The binder covers a mostly helical face of its target, a DUF1617 family protein. The surface mixes charged side chains with patches of leucine and aromatic rings, and a stretch of strand and loop borders one side.

Target sequence: MRMKNEEVQHFANFLMTFELKGRESRMRTRFVKLLAERIELVGEEHKELLRQFARFNENGEPIVVEIQGQKAYDVPDRAAFNKEYFLLLNEDFVIEENEERKEMLLFIKDVILNCDKTFKGREALEYDRWCDIIEEIKYE

The starting design, a 73-residue minibinder: MDFSKYTAEELLEAAQQFPPNSEIREKIADAFFDKVDKEDPDFLEELKNVRYAEGDTLIVYIKLYIERQKKKQ

In silico complex, binder last:
């Protein structure tokens, strides 16, 4: 199964909304851990991109400026930074469908497809995407 | 910062200043989707066909919404 790096945090957040117990909760937690490991990796690469594009003071600390009333790092060429970070976020995260993961992945597919939650707005759009992603799970 | 009163154009400008998946980007996204749900809920159905084809998802969605609103005028 595959998803973009941009999607991984939102998918993890969605899965944590399910009220599960016992083995089902453990299987969901094992899957979310795979997502969390990817989120951490992407976060490390994001920080590295910031080091390449952000301005730093004499103490080696990133310079902070105010943008739209919010504190942000001073990135003189934001377009170039956003382009590189955008490429990172568009990279595929692939979860290999091996025998060890079979029960877990089939459970994730089942819990999402047979979900009795109701969705509107952004959540409905996101749910449809989660369904598209788990449909790639094709154990026989 | 309260983005709930921003126009779609103002949300686009704000979103372009912050990296995707940042906390502030999530606030902008929430404000955008709340705006769409109130103003043109049918637009969300149209977005199902656009996802992940053109890069920064939130930026693409806001740009498409601005374009749609211009066609309605």
């Amino acid at each position: 199964m595959r998803m973009k790096n941009e999607e991984v945090q939102h998918f993890a957040n969605f899965l944590m909304t399910f009220e599960l117990k016992g083995r089902e909760s453990r299987m969901r937690t094992r899957f979310v851990k795979l997502l969390a490991e990817r989120i951490e990796l992407v976060g490390e690469e994001h920080k590295e991109l910031l080091r390449q594009f952000a301005r730093f003071n004499e103490n080696g600390e990133p310079i902070v400026v105010e943008i739209q009333g919010q504190k942000a790092y001073d990135v003189p060429d934001r377009a170039a930074f956003n382009k590189e970070y955008f490429l990172l976020l568009n990279e595929d995260f692939v979860i290999e469908e091996n025998e060890e993961r079979k029960e877990m992945l089939l459970f994730i597919k089942d819990v999402i497809l047979n979900c009795d939650k109701t969705f509107k707005g952004r959540e409905a759009l996101e749910y449809d995407r989660w369904c598209d992603i788990i449909e790639e799970i094709k154990y026989e | 910062m309260d983005f709930s009163k921003y126009t779609a154009e103002e949300l686009l400008e704000a979103a372009q200043q912050f990296p995707p998946n940042s906390e502030i980007r999530e606030k902008i996204a929430d404000a955008f989707f709340d705006k769409v749900d109130k103003e043109d809920p049918d637009f969300l159905e149209e977005l199902k066909n656009v996802r992940y084809a053109e890069g920064d998802t939130l930026i693409v969605y806001i740009k498409l919404y601005i374009e749609r609103q211009k066609k309605k005028q």

Every structure here is a model, and each effect on binding is computed rather than measured. Each variant makes its swaps in the binder and is compared with the running best, which stays in place unless a variant improves on it.

Q: What happens when proline 20 goes to asparagine and leucine 44 to lysine?

A: The pair is computed to be strongly unfavorable. Loop residue Pro20 originally rests on the target's Tyr85 and Leu89, and Leu44, in helix 3, on its Gly121. The variant has no reliably modelled position on the target. Putting polar groups at two nonpolar contacts may be the cause, though neither swap is isolated.

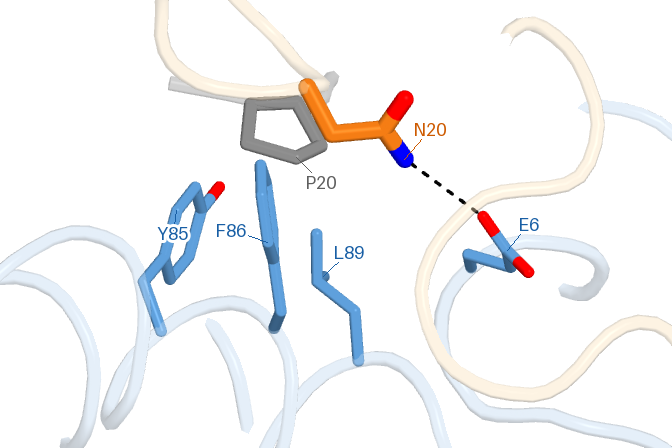
Proline 20 to asparagine, with the old side chain gray, the new one orange and the target's Glu6, Tyr85, Phe86 and Leu89 blue. Dashes in these pictures mark polar contacts in a single prediction; the text follows the consensus of the predictions, so the two can differ.

Q: How does phenylalanine 18 to tyrosine fare?

A: Predicted binding is about the same. This loop residue goes from lying against the target's Gln68 and Gln70 to hydrogen bonding with Gln68 and the backbone of Ile67. The new bonds may only repay the cost of taking a hydroxyl out of water.

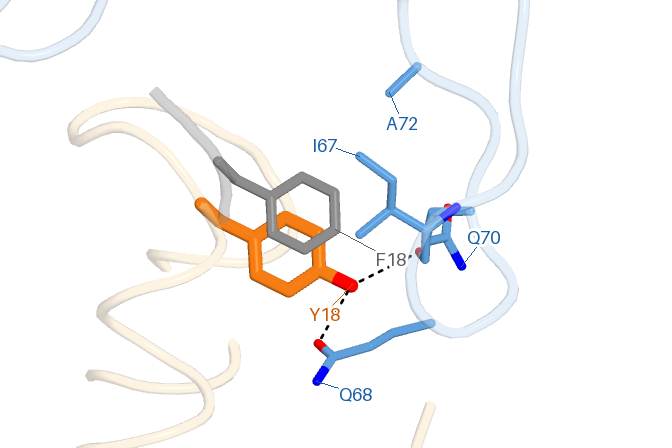
Phenylalanine 18 to tyrosine beside target Ile67, Gln68 and Gln70.

Q: What about glutamine 17 to asparagine with alanine 53 to serine?

A: Together they are expected to help, and the variant becomes the running best. Position 17, in helix 1, touches the target's Ile67 with either amide. Loop position 53 goes from no lasting contact to grazing the target's Asn90. These small differences don't explain the gain or show which swap supplies it.

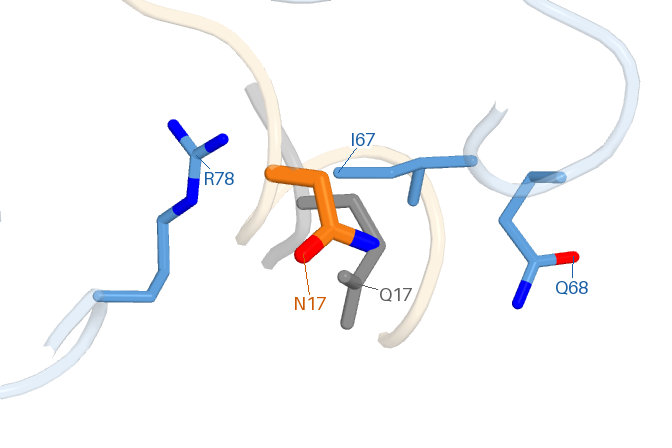
Glutamine 17 to asparagine near target Ile67, Gln68 and Arg78.

Q: What does lysine 48 to arginine do in helix 3?

A: The computed effect is neutral. Both side chains lie against the target's Leu125 and form a salt bridge with its Asp128, so either long, positive residue seems to serve.

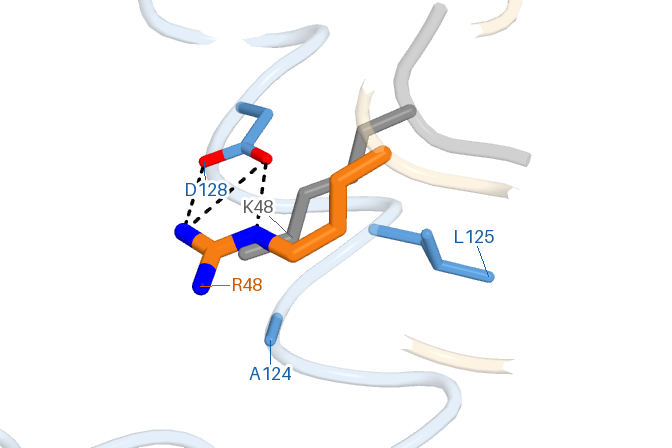
Lysine 48 to arginine with target Leu125 and Asp128.

Q: And glycine 55 to aspartate with tyrosine 61 to tryptophan?

A: Little change in binding is predicted. Loop residue Gly55 brushes the target's Lys4, Glu6, Phe86 and Asn90, while aspartate brushes only Phe86. In helix 4, either ring at 61 meets the target's Leu125. Elsewhere, binder Pro20 gains contact with target Asn82, binder Asn21 reaches target Tyr85 and Leu89, and binder Asp56 no longer sits near the like charge of target Glu6, all without net benefit.

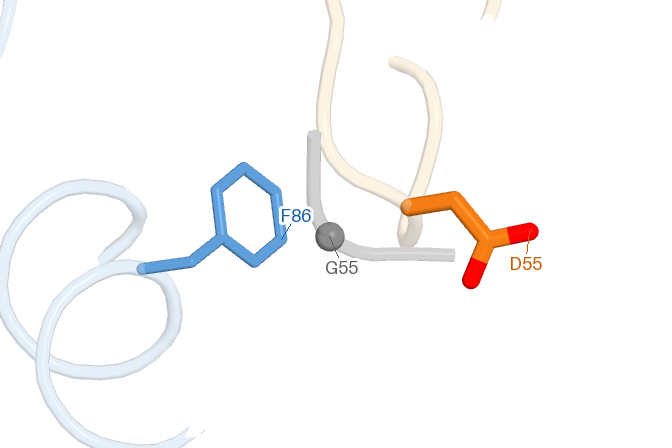
Glycine 55 to aspartate near target Phe86, with the old binder laid onto the new pose.

Q: Next door, what comes of glutamate 54 to aspartate?

A: The prediction hardly moves. The shorter acid trades glancing contacts with the target's Lys4 and Asn90 for one with Phe86, suggesting that this loop position contributes little.

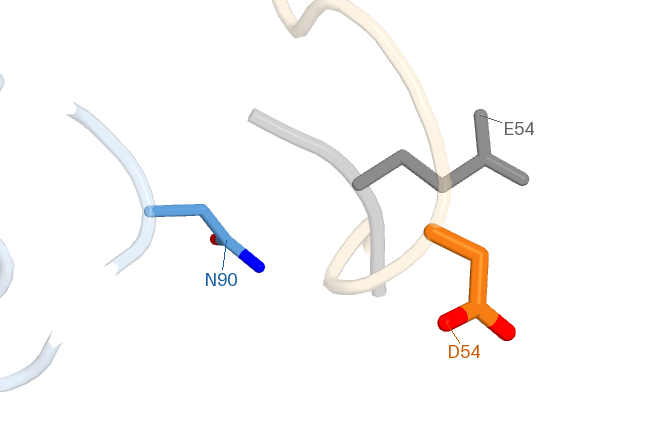
Glutamate 54 to aspartate near target Asn90.

Q: How about aspartate 56 to glutamate in the same loop?

A: This is computed to make no real difference. Glutamate gives up aspartate's contact with the target's Phe86 and remains close to its Glu6, so any repulsion between the two acids presumably persists.

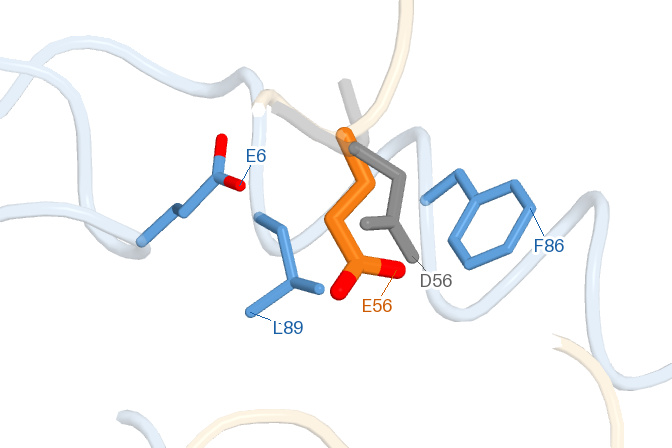
Aspartate 56 to glutamate among target Glu6, Phe86 and Leu89.

Q: At the start of the chain, what does methionine 1 to leucine do?

A: It is expected neither to help nor to hurt. Methionine just reaches the target's Gln70, whereas leucine settles against Gln68. A chain end is often mobile, which may limit the value of that contact.

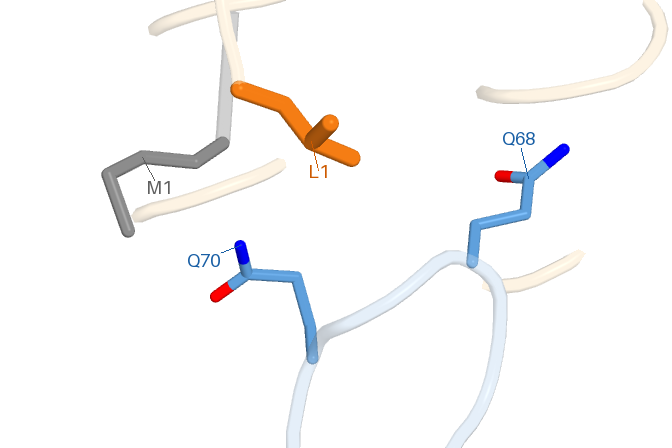
Methionine 1 to leucine beside target Gln68 and Gln70.

Q: What follows from phenylalanine 3 to glutamine plus glycine 55 to lysine?

A: The combination is expected to hurt. Loop position 3 has no persistent target contact either way, and lysine loses the light touches Gly55 makes. Binder Asp56 again ends up clear of target Glu6. The contacts offer no clear cause, although Phe3 might support the binder's own fold, or lysine might suit this loop less than aspartate does.

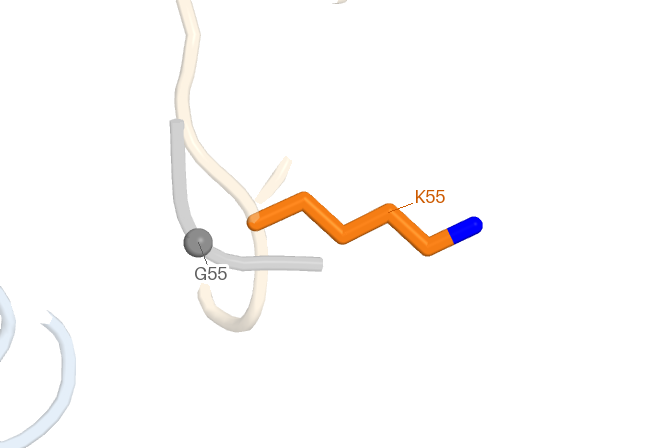
Glycine 55 to lysine, with the old binder laid onto the new pose and no target residue close enough to draw.

Q: What is the effect of glutamine 16 to lysine in helix 1?

A: Modelled binding holds steady. Position 16 hydrogen bonds to the target's Asn82 through its backbone, which lysine can do just as glutamine does.

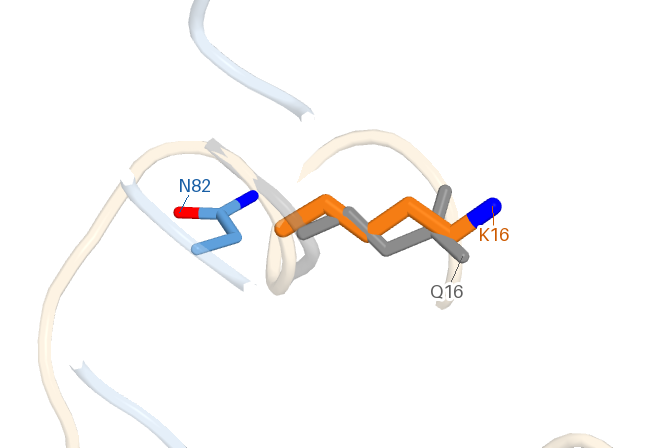
Glutamine 16 to lysine next to target Asn82.

Q: What about tyrosine 6 to glycine with glutamate 13 to glutamine?

A: The two are computed to be neutral overall. The binder's first loop loses Tyr6's faint contact with the target's Gln68, while Gln13 in helix 1 picks one up. Binder Asn17 also gains a hydrogen bond to Gln68, so small losses and gains may cancel.

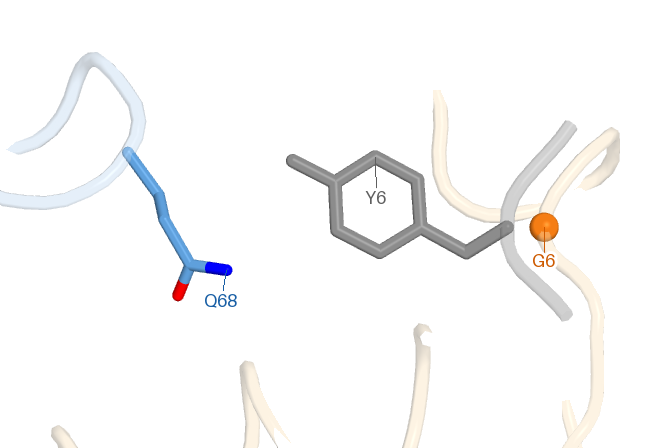
Tyrosine 6 to glycine near target Gln68.

Q: How do glutamine 16 to glycine and glutamate 26 to alanine fare?

A: This variant is computed to be unfavorable. Gly16 keeps the backbone bond to the target's Asn82. In helix 2, however, alanine loses Glu26's hydrogen bond to the target's His10 and its salt bridge with Arg122. That loss is the likelier cause, though glycine could also loosen helix 1.

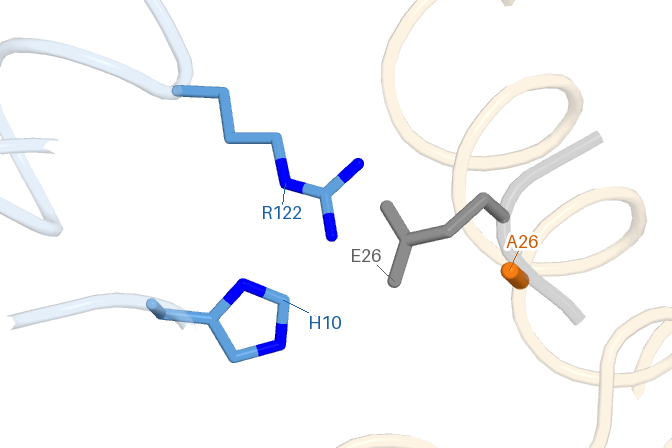
Glutamate 26 to alanine with target His10 and Arg122.

Q: What does glutamate 54 to glutamine do?

A: Binding is predicted to stay level. The neutral amide still skims the target's Asn90 but no longer its Lys4. Neither the charge nor the exact length of this side chain appears to matter much.

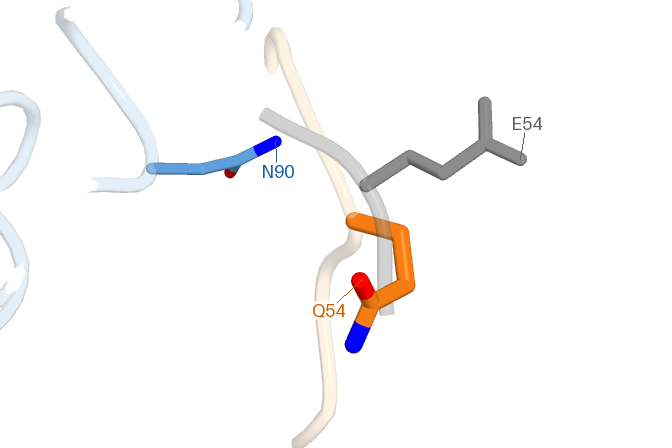
Glutamate 54 to glutamine near target Asn90.

Q: And lysine 38 to tryptophan, in the loop after helix 2?

A: The swap is computed to be favorable and is carried into the running best. Lysine has no stable contact with the target, while tryptophan lies against its Gly121 and Arg122. Binder Leu44 loses its own contact with Gly121. A broad, flat ring probably suits this spot because glycine leaves the backbone accessible and arginine offers a long side chain to lean on.

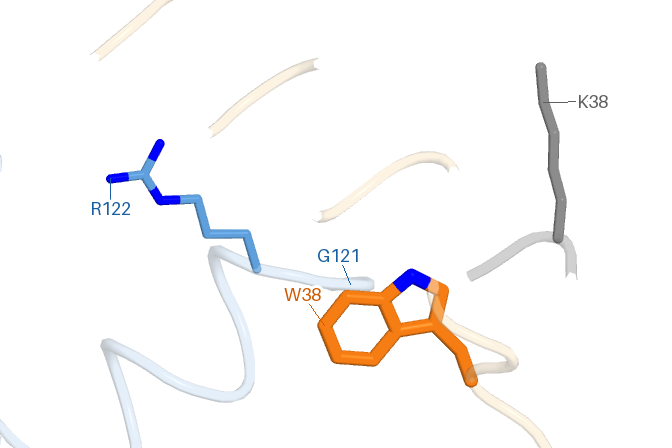
Lysine 38 to tryptophan at target Gly121 and Arg122, with the old binder laid onto the new pose.

Q: What comes of alanine 29 to glutamate with leucine 47 to tyrosine?

A: They are expected to hurt badly. Beforehand, Ala29 in helix 2 grazes the target's Arg122, and Leu47 in helix 3 sits on its Leu125. Afterward, the binder cannot be placed with confidence. Both new side chains are larger, so crowding is plausible, but either could be responsible.

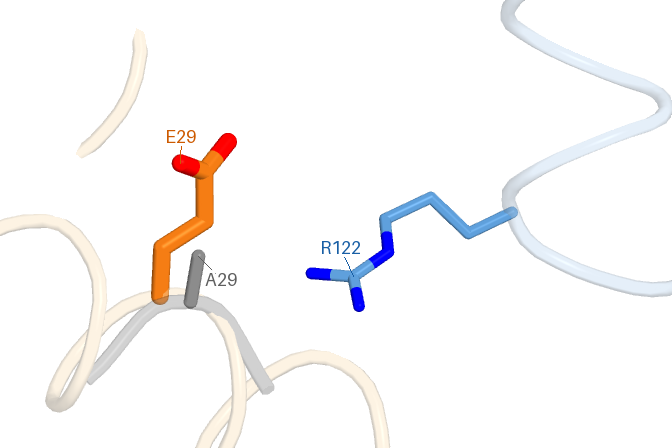
Alanine 29 to glutamate beside target Arg122.

Q: What happens with proline 20 to isoleucine?

A: It is computed to be strongly favorable, giving a new running best. Proline rests on the target's Tyr85, Phe86 and Leu89. Isoleucine keeps Leu89, reaches the target's Glu6 and makes a backbone hydrogen bond to Tyr85. Unlike proline, it has a backbone NH to donate. So does asparagine, whose variant fared poorly alongside a second swap, so isoleucine's nonpolar bulk may matter too.

The wider interface also shifts. Binder Tyr6 gains a hydrogen bond to target Gln68, which binder Ala14 now touches, and binder Asn21 trades a bond with the target's Glu6 backbone for contact with its Gln9. Binder Phe33 and Tyr52 lose contact with target Leu125 and Glu7, respectively.

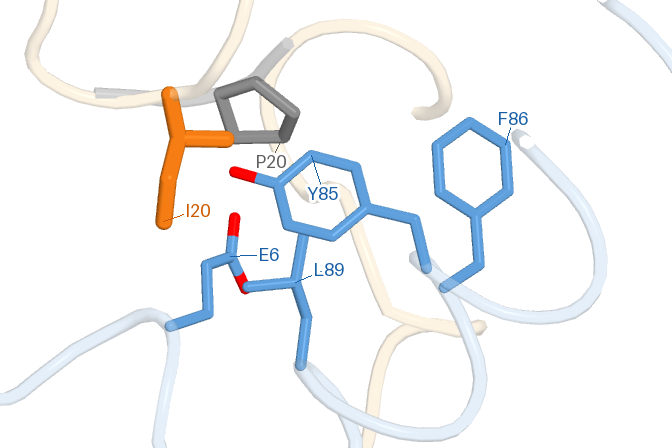
Proline 20 to isoleucine among target Glu6, Tyr85, Phe86 and Leu89.

Q: How does glutamate 26 to methionine fare?

A: A large loss of binding is predicted. In the running best, Glu26 hydrogen bonds to the target's His10, whereas methionine finds no lasting partner. This single swap agrees with the alanine variant and suggests that the position needs its polar tip, for which length alone is no substitute.

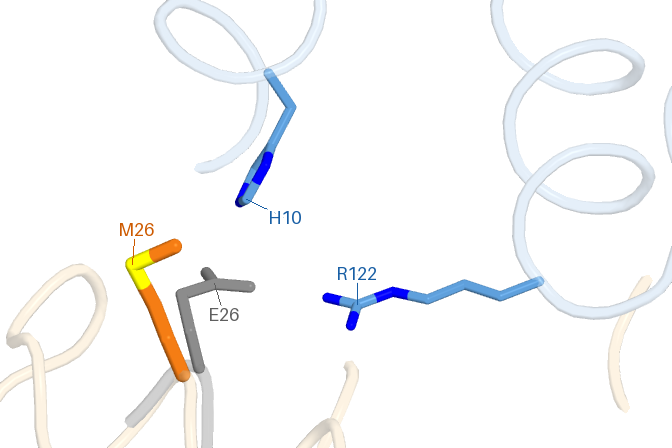
Glutamate 26 to methionine with target His10 and Arg122.

Q: What about leucine 47 to lysine?

A: It is expected to hurt. Lysine still touches the target's Leu125, and binder Phe33 and Trp38 join it there, while binder Lys48 loses that contact. A charged side chain is probably a poorer partner for this nonpolar patch than compact leucine.

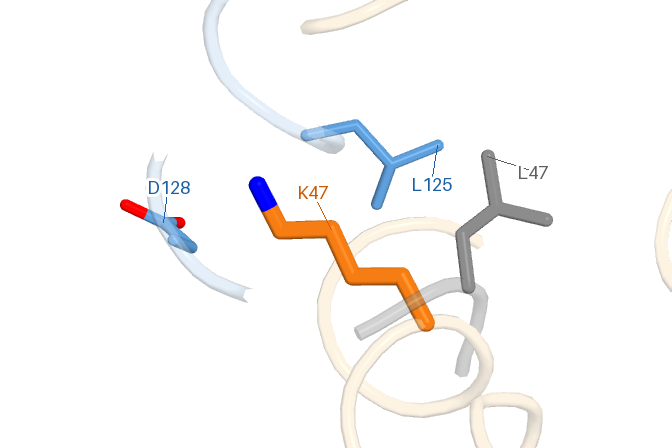
Leucine 47 to lysine near target Leu125 and Asp128.

The best design overall carries four swaps: glutamine 17 to asparagine, proline 20 to isoleucine, lysine 38 to tryptophan and alanine 53 to serine. It is predicted to bind far better than the start, with a confidently modelled interface in which binder Ser53 now hydrogen bonds to target Glu6.

Its sequence: MDFSKYTAEELLEAAQNFPINSEIREKIADAFFDKVDWEDPDFLEELKNVRYSEGDTLIVYIKLYIERQKKKQ

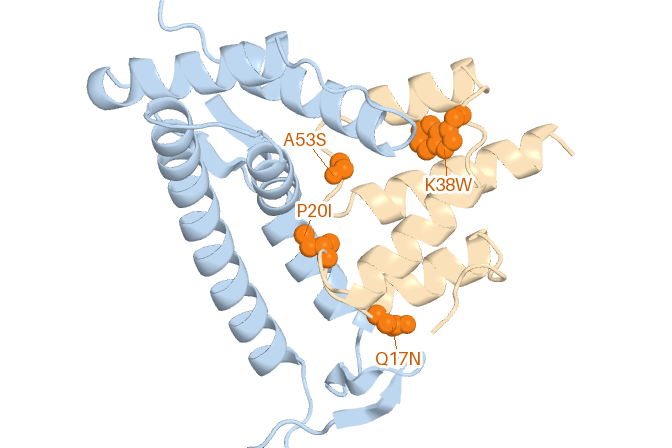
The whole final complex, with the target pale blue, the binder pale orange and the side chains that differ from the start as orange spheres.

So what does this target want from a binder? The predictions favor isoleucine at binder position 20, with a nonpolar side chain for the target's Leu89 and a backbone free to bond to Tyr85. They favor a broad aromatic ring at 38 over the target's Gly121 and Arg122, glutamate at 26 for its His10, and leucine at 47 for its Leu125. Asn17 and Ser53 are favored as a pair. In the final model, binder Phe18 also covers the target's Ile67, Gln68 and Gln70, binder Asp30 pairs with target Arg122, and binder Thr57 bonds to target Glu6.

Binder positions 1, 16, 18, 48, 54 and 56 tolerate the single swaps tried, so an added contact is not automatically a gain. The predictions argue most directly against a nonpolar residue at 26 and lysine at 47. They also discourage three pairings whose members are never separated: Asn20 with Lys44, Glu29 with Tyr47, and Gln3 with Lys55.